Interviewer: The target is an integral membrane protein from Aureobasidium.

Target sequence: MALTADKVLLHGYCWGNALWYGTRGLCRVWDPLMVVGWFRPPVETHLKTTDLELYNVRTDGWCLISLAASLMVLSRAYARGGINRTYSKAFIAVSIFHHITTMIGAYQHYKLDSHYTKAMWIGVWVNAFLTAVGGVVMGGLSNDSVARAKIA

Starting minibinder: NYGFGGSHSSRFLKLLIDIAKFVIRGFAEDLADLAKDARDEDGDNAELYNEILEILQKIYDAASQ

Predicted starting complex, target first:
Amino acid sequence: MALTADKVLLHGYCWGNALWYGTRGLCRVWDPLMVVGWFRPPVETHLKTTDLELYNVRTDGWCLISLAASLMVLSRAYARGGINRTYSKAFIAVSIFHHITTMIGAYQHYKLDSHYTKAMWIGVWVNAFLTAVGGVVMGGLSNDSVARAKIA
Amino acid sequence: NYGFGGSHSSRFLKLLIDIAKFVIRGFAEDLADLAKDARDEDGDNAELYNEILEILQKIYDAASQ
Repeated sequence: MALTADKVLLHGYCWGNALWYGTRGLCRVWDPLMVVGWFRPPVETHLKTTDLELYNVRTDGWCLISLAASLMVLSRAYARGGINRTYSKAFIAVSIFHHITTMIGAYQHYKLDSHYTKAMWIGVWVNAFLTAVGGVVMGGLSNDSVARAKIA
Repeated sequence: NYGFGGSHSSRFLKLLIDIAKFVIRGFAEDLADLAKDARDEDGDNAELYNEILEILQKIYDAASQ
């Protein structure tokens, strides 16, 4: 298996997302009240944070840590030949799905009058960028079939 | 706003740095495994892959301090 730019990008995407998901997740678990503050829109600053809101933030944090772990496992398995391209594409597709759905959710909230926050803006654009990078990674995984067909 | 040089902010900064070091080490390890396999499969370029492995080891060691 050759060391190529598309394989380096796959590993960079996986570990970059481990940083992105891991940081988001650890912040949510460590200090959920702080995270509520990042996302609270100006019209809701008078509202008291409820125990249910804190539960949901922490639960989201554990889900993000699980996604980080999944991509770290993918990267390690891919480097050691323990996973084929088809399953590797499936893992990347799941991560792209997360980026797109998170971006849509942030945008739906962001477009409401008086609901802008820096956290929502970051959520739209970082996930848009990661969607694009994920698409490039998918393209690289799809093109390997041509190189493999040259063996003989 | 940039007051995270304060006592409580330094804990958060240390956490971010530790996450970054962990990510750098994991990335370097996976690229090293790839480079070793490439070296075994393409002996004609073995010296190139050995140079890449030396760089990856330096990166790993720097993130392990």

Every structure and binding outcome here is a computer prediction, not a measurement.

What does Phe22→Tyr, in the binder's first helix, do?

Designer: Predicted affinity falls. Phe22 rests against the target's Met72, and with tyrosine the binder cannot be placed reliably. Tyrosine adds only a hydroxyl, so a polar group may be unwelcome beside that greasy methionine. The starting design remains the running best.

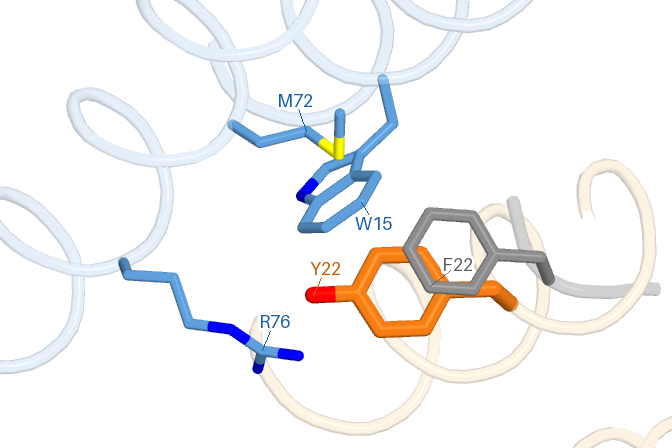
Binder Phe22→Tyr, with the old side chain in gray, the new one in orange, and target Trp15, Met72 and Arg76 in blue. The close-ups each come from a single predicted structure, whose polar contacts are dashed; the text goes by what most predictions agree on, which may be fewer bonds.

Interviewer: And Val23→Met, one residue along?

Designer: That candidate ranks about level. Valine touches the target's Trp15 and Leu19, while methionine also reaches Ala18 and Met72. Elsewhere, binder Phe4 meets target Trp38. The extra packing brings no clear benefit, perhaps because holding a flexible side chain still has a cost. Valine stays.

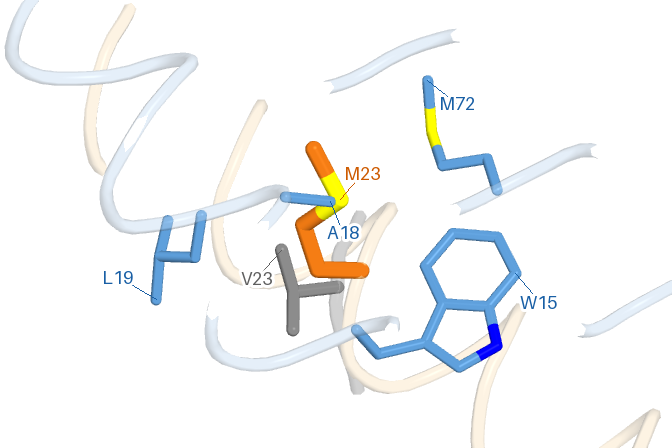
Binder Val23→Met beside target Trp15, Ala18, Leu19 and Met72.

Interviewer: What about Leu34→Glu, farther down that helix?

Designer: Predicted binding is much stronger. Leucine lies against the target's Leu3 and His11. Glutamate gives up Leu3 but forms a salt bridge with target Lys7, hydrogen bonds to His11 while still touching it, and contacts Ala79. A carboxylate probably suits this spot because it offers the lysine and histidine a polar partner, which leucine cannot. This becomes the running best.

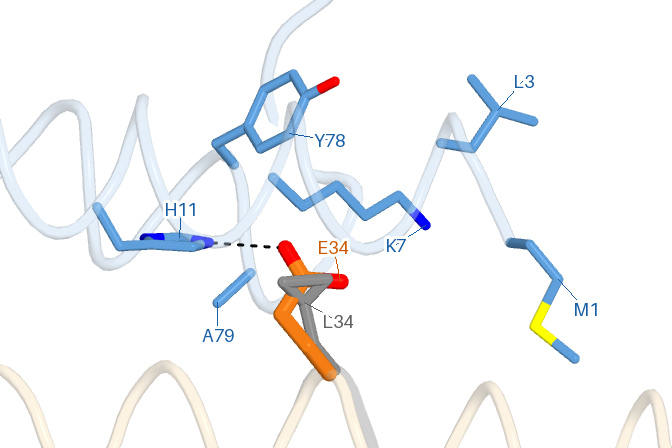
Binder Leu34→Glu among target Leu3, Lys7, His11 and Ala79.

Interviewer: How does the binder fare with Leu31→Phe?

Designer: It ranks far lower. Leucine, a turn from Glu34, fits against the target's Val8 and His11. The ring keeps Val8 but trades His11 for target Leu3, which binder Tyr49 also picks up. My inference is that leucine's shape fits better beside the histidine, and it is retained.

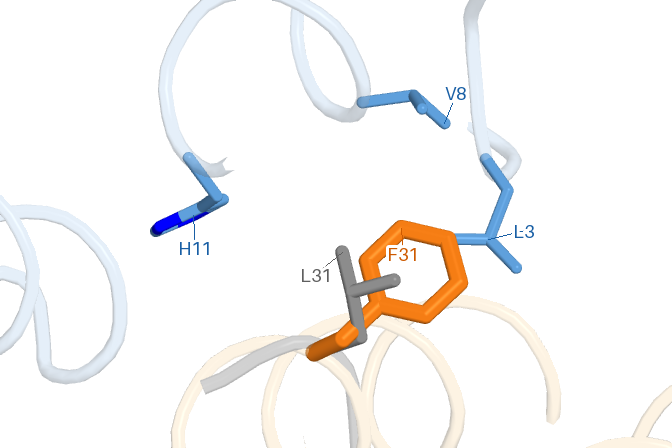
Binder Leu31→Phe near target Leu3, Val8 and His11.

Interviewer: What happens with Glu34→Val?

Designer: Predicted affinity falls sharply. Valine touches the target's Leu3 and Ala79, but the salt bridge to Lys7 and the hydrogen bond to His11 are gone. A short hydrocarbon side chain can make neither, which likely accounts for the drop.

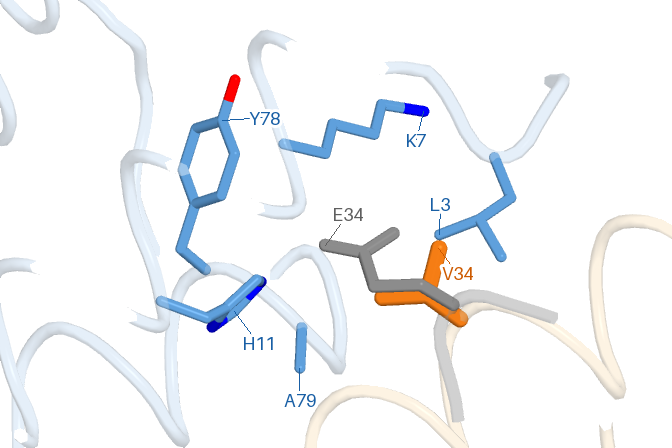
Binder Glu34→Val with target Leu3, Lys7, His11 and Ala79.

Interviewer: And Phe12→Leu, early in the binder's first helix?

Designer: The predicted effect is positive. In the running best, phenylalanine contacts the target's Cys27, Met34 and Trp38. Leucine settles against target Trp30 instead, and binder His8 gains hydrogen bonds to that tryptophan, including its backbone. The smaller side chain may let this end of the helix seat more snugly. Leu12 is carried forward with Glu34.

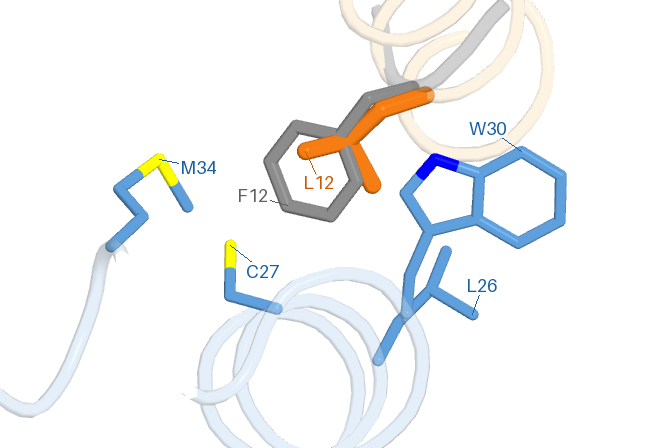
Binder Phe12→Leu near target Cys27, Trp30 and Met34, with the old binder laid onto the new pose.

Interviewer: What comes of Phe27→Pro?

Designer: Predicted binding is much weaker. Phe27 sits mid-helix against the target's His11, Gly12 and Trp15, where glycine's lack of a side chain leaves room for a ring. The proline candidate has no dependable bound arrangement. Proline both removes the ring and tends to break helices, and either could be responsible.

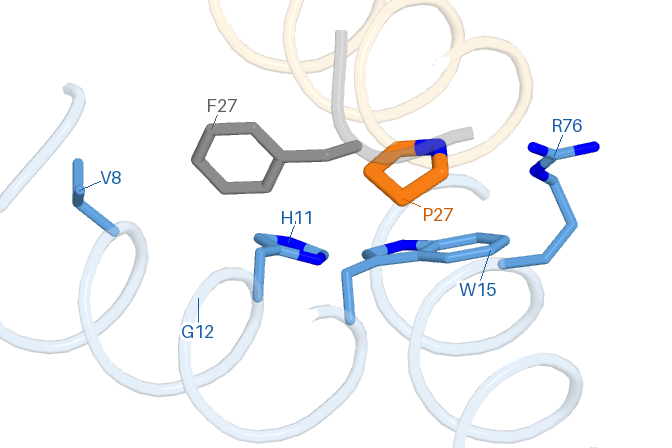
Binder Phe27→Pro laid onto the earlier pose, by target His11, Gly12 and Trp15.

Interviewer: How about Asp30→Phe, a turn farther on?

Designer: The predicted effect is strongly negative. Aspartate hydrogen bonds to the target's Trp15, Ser75 and the backbone of Arg76, forms a salt bridge with that arginine, and nestles against His11 and Ala79. Phenylalanine is bulkier and its ring cannot replace those polar bonds, which plausibly explains why no convincing complex emerges.

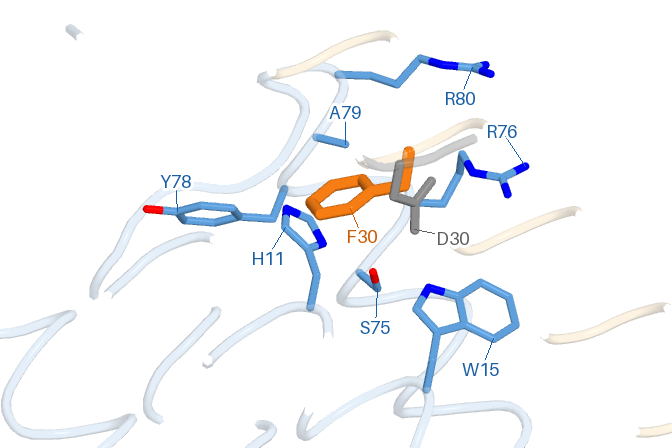
Binder Asp30→Phe overlaid on the earlier pose, with target Trp15, Ser75 and Arg76.

Interviewer: What does Glu41→Gln do, late in the same helix?

Designer: Predicted affinity is essentially unchanged. Glutamate hydrogen bonds to the backbone of target Met1, whereas glutamine makes no lasting contact. Chain ends are often mobile, so that bond may be worth little. The running best keeps Glu41.

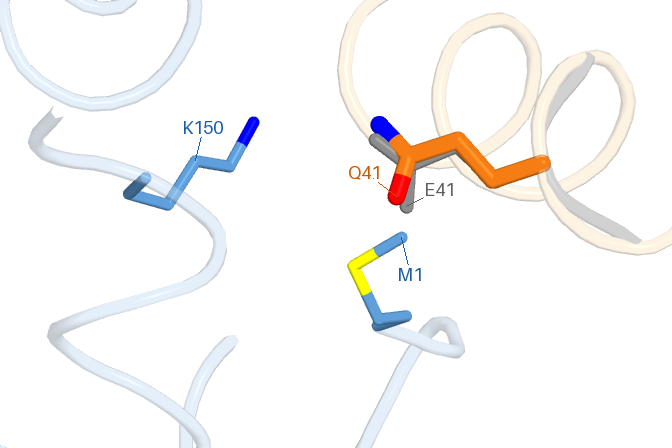
Binder Glu41→Gln with target Met1 and Lys150.

Interviewer: And the substitution Leu16→Met?

Designer: It ranks lower. From the first helix, leucine spans the target's Thr23 and Leu26, but methionine holds only Thr23. Binder His8 also loses its hydrogen bonds to target Trp30. The branched leucine may help position this whole stretch, so it stays.

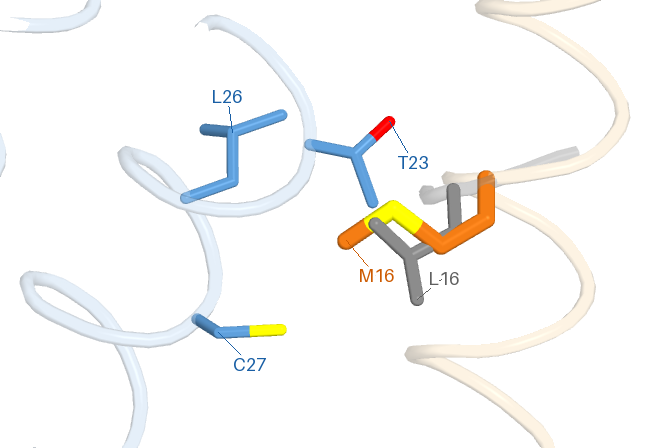
Binder Leu16→Met facing target Thr23, Leu26 and Cys27.

Interviewer: In the binder's second helix, what about Tyr49→Met?

Designer: The predicted effect is neutral. Tyrosine only grazes the target's Ala2 and Leu3, and methionine makes fuller contact with Leu3. This seems to be a peripheral spot where a little more packing counts for little. The substitution is not kept.

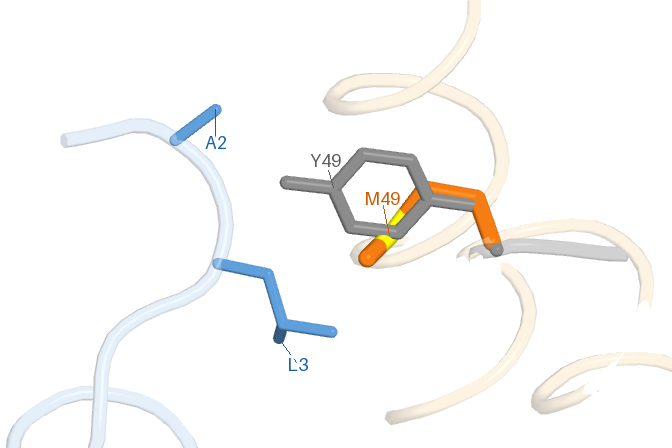
Binder Tyr49→Met next to target Ala2 and Leu3.

Interviewer: Where does Glu34→Lys rank?

Designer: Far lower than the running best, and its placement on the target is uncertain. Glutamate pairs with the target's Lys7 and hydrogen bonds to His11. Lysine would bring a positive charge toward another positive charge, so repulsion probably replaces attraction.

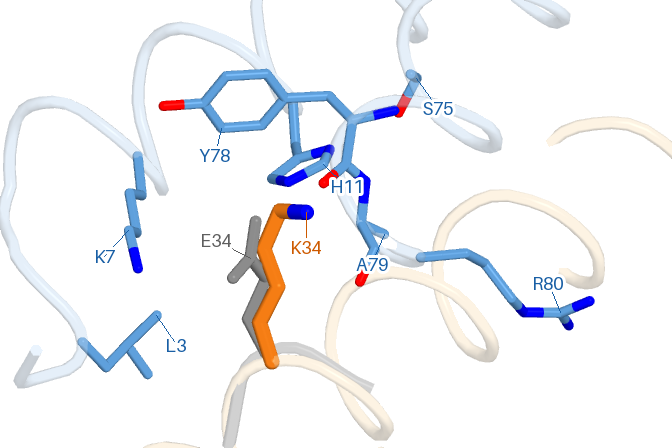
Binder Glu34→Lys set onto the earlier pose, near target Lys7, His11 and Ala79.

Interviewer: What is the outcome for Val23→Trp?

Designer: Predicted affinity falls steeply. Tryptophan keeps valine's contacts with the target's Trp15 and Leu19 and adds Ala18 and Gly22, but binder Leu15 loses touch with target Leu26. Since flexible methionine is tolerated here, I suspect the large, rigid ring props the helix away from its neighbouring contacts.

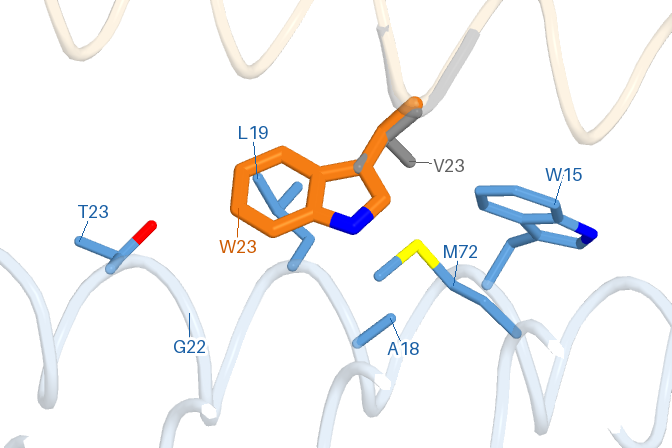
Binder Val23→Trp among target Trp15, Ala18, Leu19 and Gly22.

Interviewer: And Arg11→Met, toward the start of the first helix?

Designer: It ranks about the same. Both side chains lie against target Trp30, suggesting that arginine's hydrocarbon stem matters more there than its charge. Binder Leu12, Phe22 and Glu41 gain contacts with target Met34, Trp15 and Met1 respectively, without evident benefit. Arginine remains.

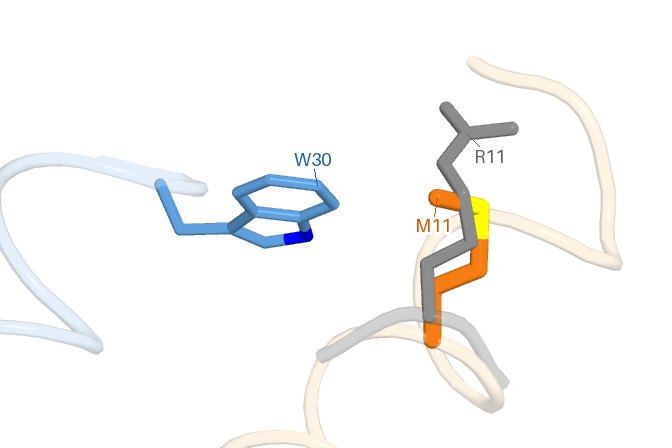
Binder Arg11→Met alongside target Trp30.

Interviewer: What about Glu34→Leu, which restores the starting residue?

Designer: Predicted binding is far weaker. Leucine returns to the target's Leu3 and His11, without the Lys7 salt bridge or the His11 hydrogen bond. Other losses follow: binder Leu15 leaves target Leu26, binder Leu31 leaves target His11, and binder Asp30 drops its bond to the backbone of target Arg76. Glutamate may therefore steady the helix well beyond its own site.

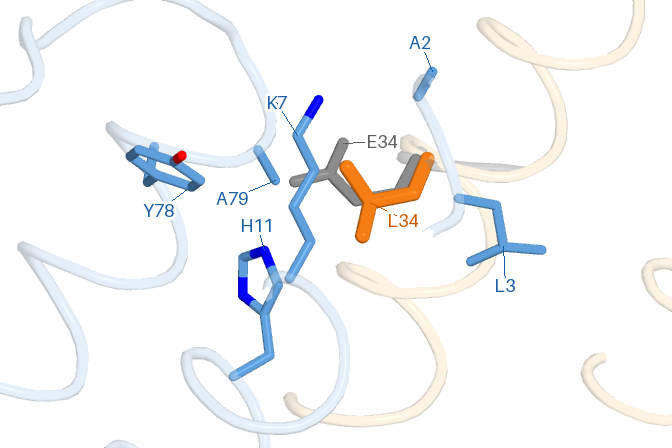
Binder Glu34→Leu beside target Leu3, Lys7 and His11.

Interviewer: How does Asp30→Trp come out?

Designer: This candidate ranks much lower, with no trustworthy binding geometry. The largest side chain replaces a small acid that is tucked among the target's Trp15, Ser75 and Arg76. Crowding and the loss of aspartate's polar bonds are both likely causes.

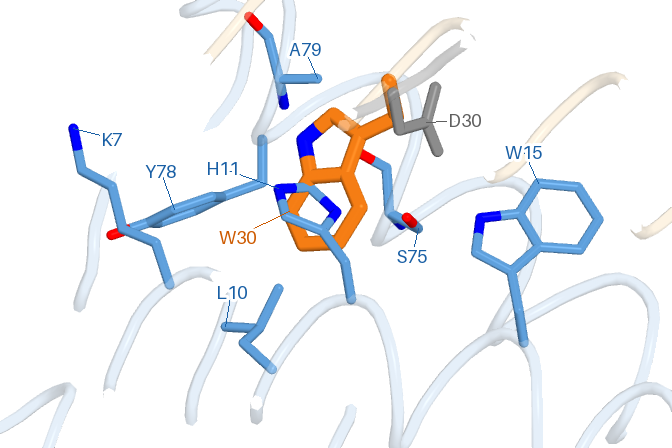
Binder Asp30→Trp laid onto the earlier pose, with target His11, Trp15, Ser75 and Tyr78.

Interviewer: And Asp30→Tyr?

Designer: Again the predicted effect is strongly negative, and the binder's position is unresolved. Tyrosine's hydroxyl can hydrogen bond, but it sits at the far end of a ring, probably too far out to mimic aspartate at target Trp15 and Ser75. It also offers target Arg76 no negative charge. Asp30 stays.

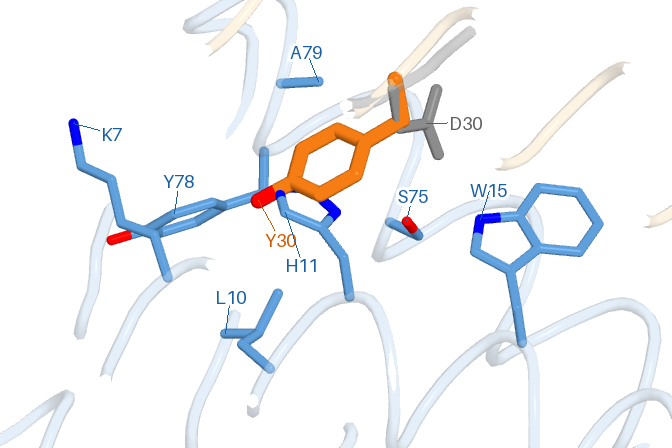
Binder Asp30→Tyr superimposed on the earlier pose, by target His11, Trp15, Ser75 and Ala79.

Interviewer: What does Ile19→Phe do in the binder's first helix?

Designer: Predicted affinity rises. In the running best, isoleucine contacts only the target's Leu26. Phenylalanine keeps that and reaches target Leu19, Gly22 and Met72, while binder Leu12 gains target Met34. The ring appears to fill a hydrophobic hollow over the glycine. Phe19 joins Leu12 and Glu34 in the running best.

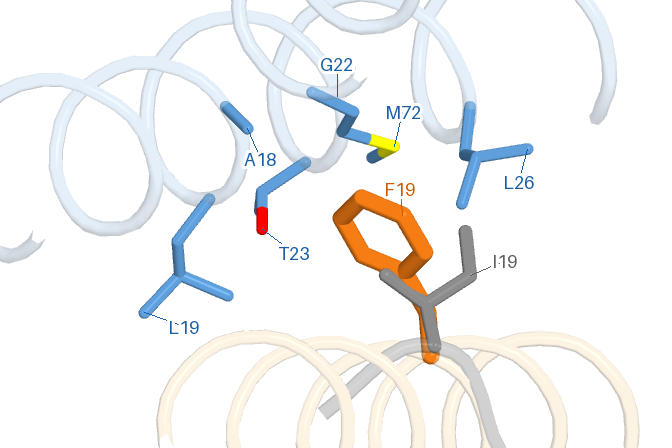
Binder Ile19→Phe among target Leu19, Gly22, Leu26 and Met72.

Interviewer: What about Glu29→Tyr, next to the binder's Asp30?

Designer: Predicted binding holds about steady. Glutamate's salt bridge with target Arg76 gives way to tyrosine lying against that arginine and hydrogen bonding to target Arg80. Binder Ala38 and Glu41 also pick up target Leu3 and Met1 respectively. The gains may simply offset the loss, and Glu29 is kept.

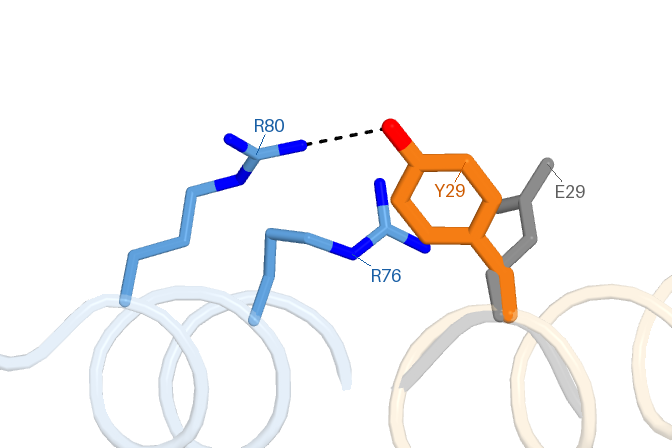
Binder Glu29→Tyr with target Arg76 and Arg80.

Interviewer: Which design is best overall?

Designer: The one carrying Phe12→Leu, Ile19→Phe and Leu34→Glu. It ranks far higher than the start, and its interface is predicted with confidence.

Its sequence: NYGFGGSHSSRLLKLLIDFAKFVIRGFAEDLADEAKDARDEDGDNAELYNEILEILQKIYDAASQ

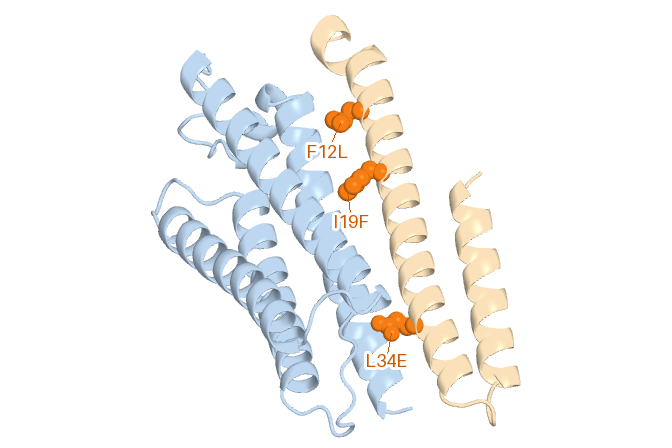
The whole final complex, with the target in pale blue, the binder in pale orange, and side chains that differ from the start as orange spheres.

Interviewer: So what does this target want from a binder?

Designer: The predictions favor one long helix presenting a hydrophobic stretch followed by an acidic one. In the hydrophobic stretch, they favor leucine at binder position 12, near where binder His8 bonds to target Trp30, and leucine at 16 against target Thr23 and Leu26. Phenylalanines suit binder positions 19 and 27, each lying over a target glycine, and position 22, beside target Met72. Binder position 23 accepts valine or methionine, and 31 prefers leucine to phenylalanine.

In the acidic stretch, they favor binder Asp30 for the target's Trp15, Ser75 and Arg76, and binder Glu34 for the target's Lys7 and His11. Binder Asp33 also pairs with target Arg80, though no substitution tests its worth. Binder positions 11, 29, 41 and 49 each tolerate the one alternative tried.

The binder changes to avoid, by these predictions, are aromatic rings at 30, hydrophobic or positive residues at 34, proline at 27, tryptophan at 23, phenylalanine at 31, tyrosine at 22 and methionine at 16. Extra contacts alone do not reliably raise predicted affinity. The predictions favor side chains that match the local shape and charge while leaving the rest of the helix well seated.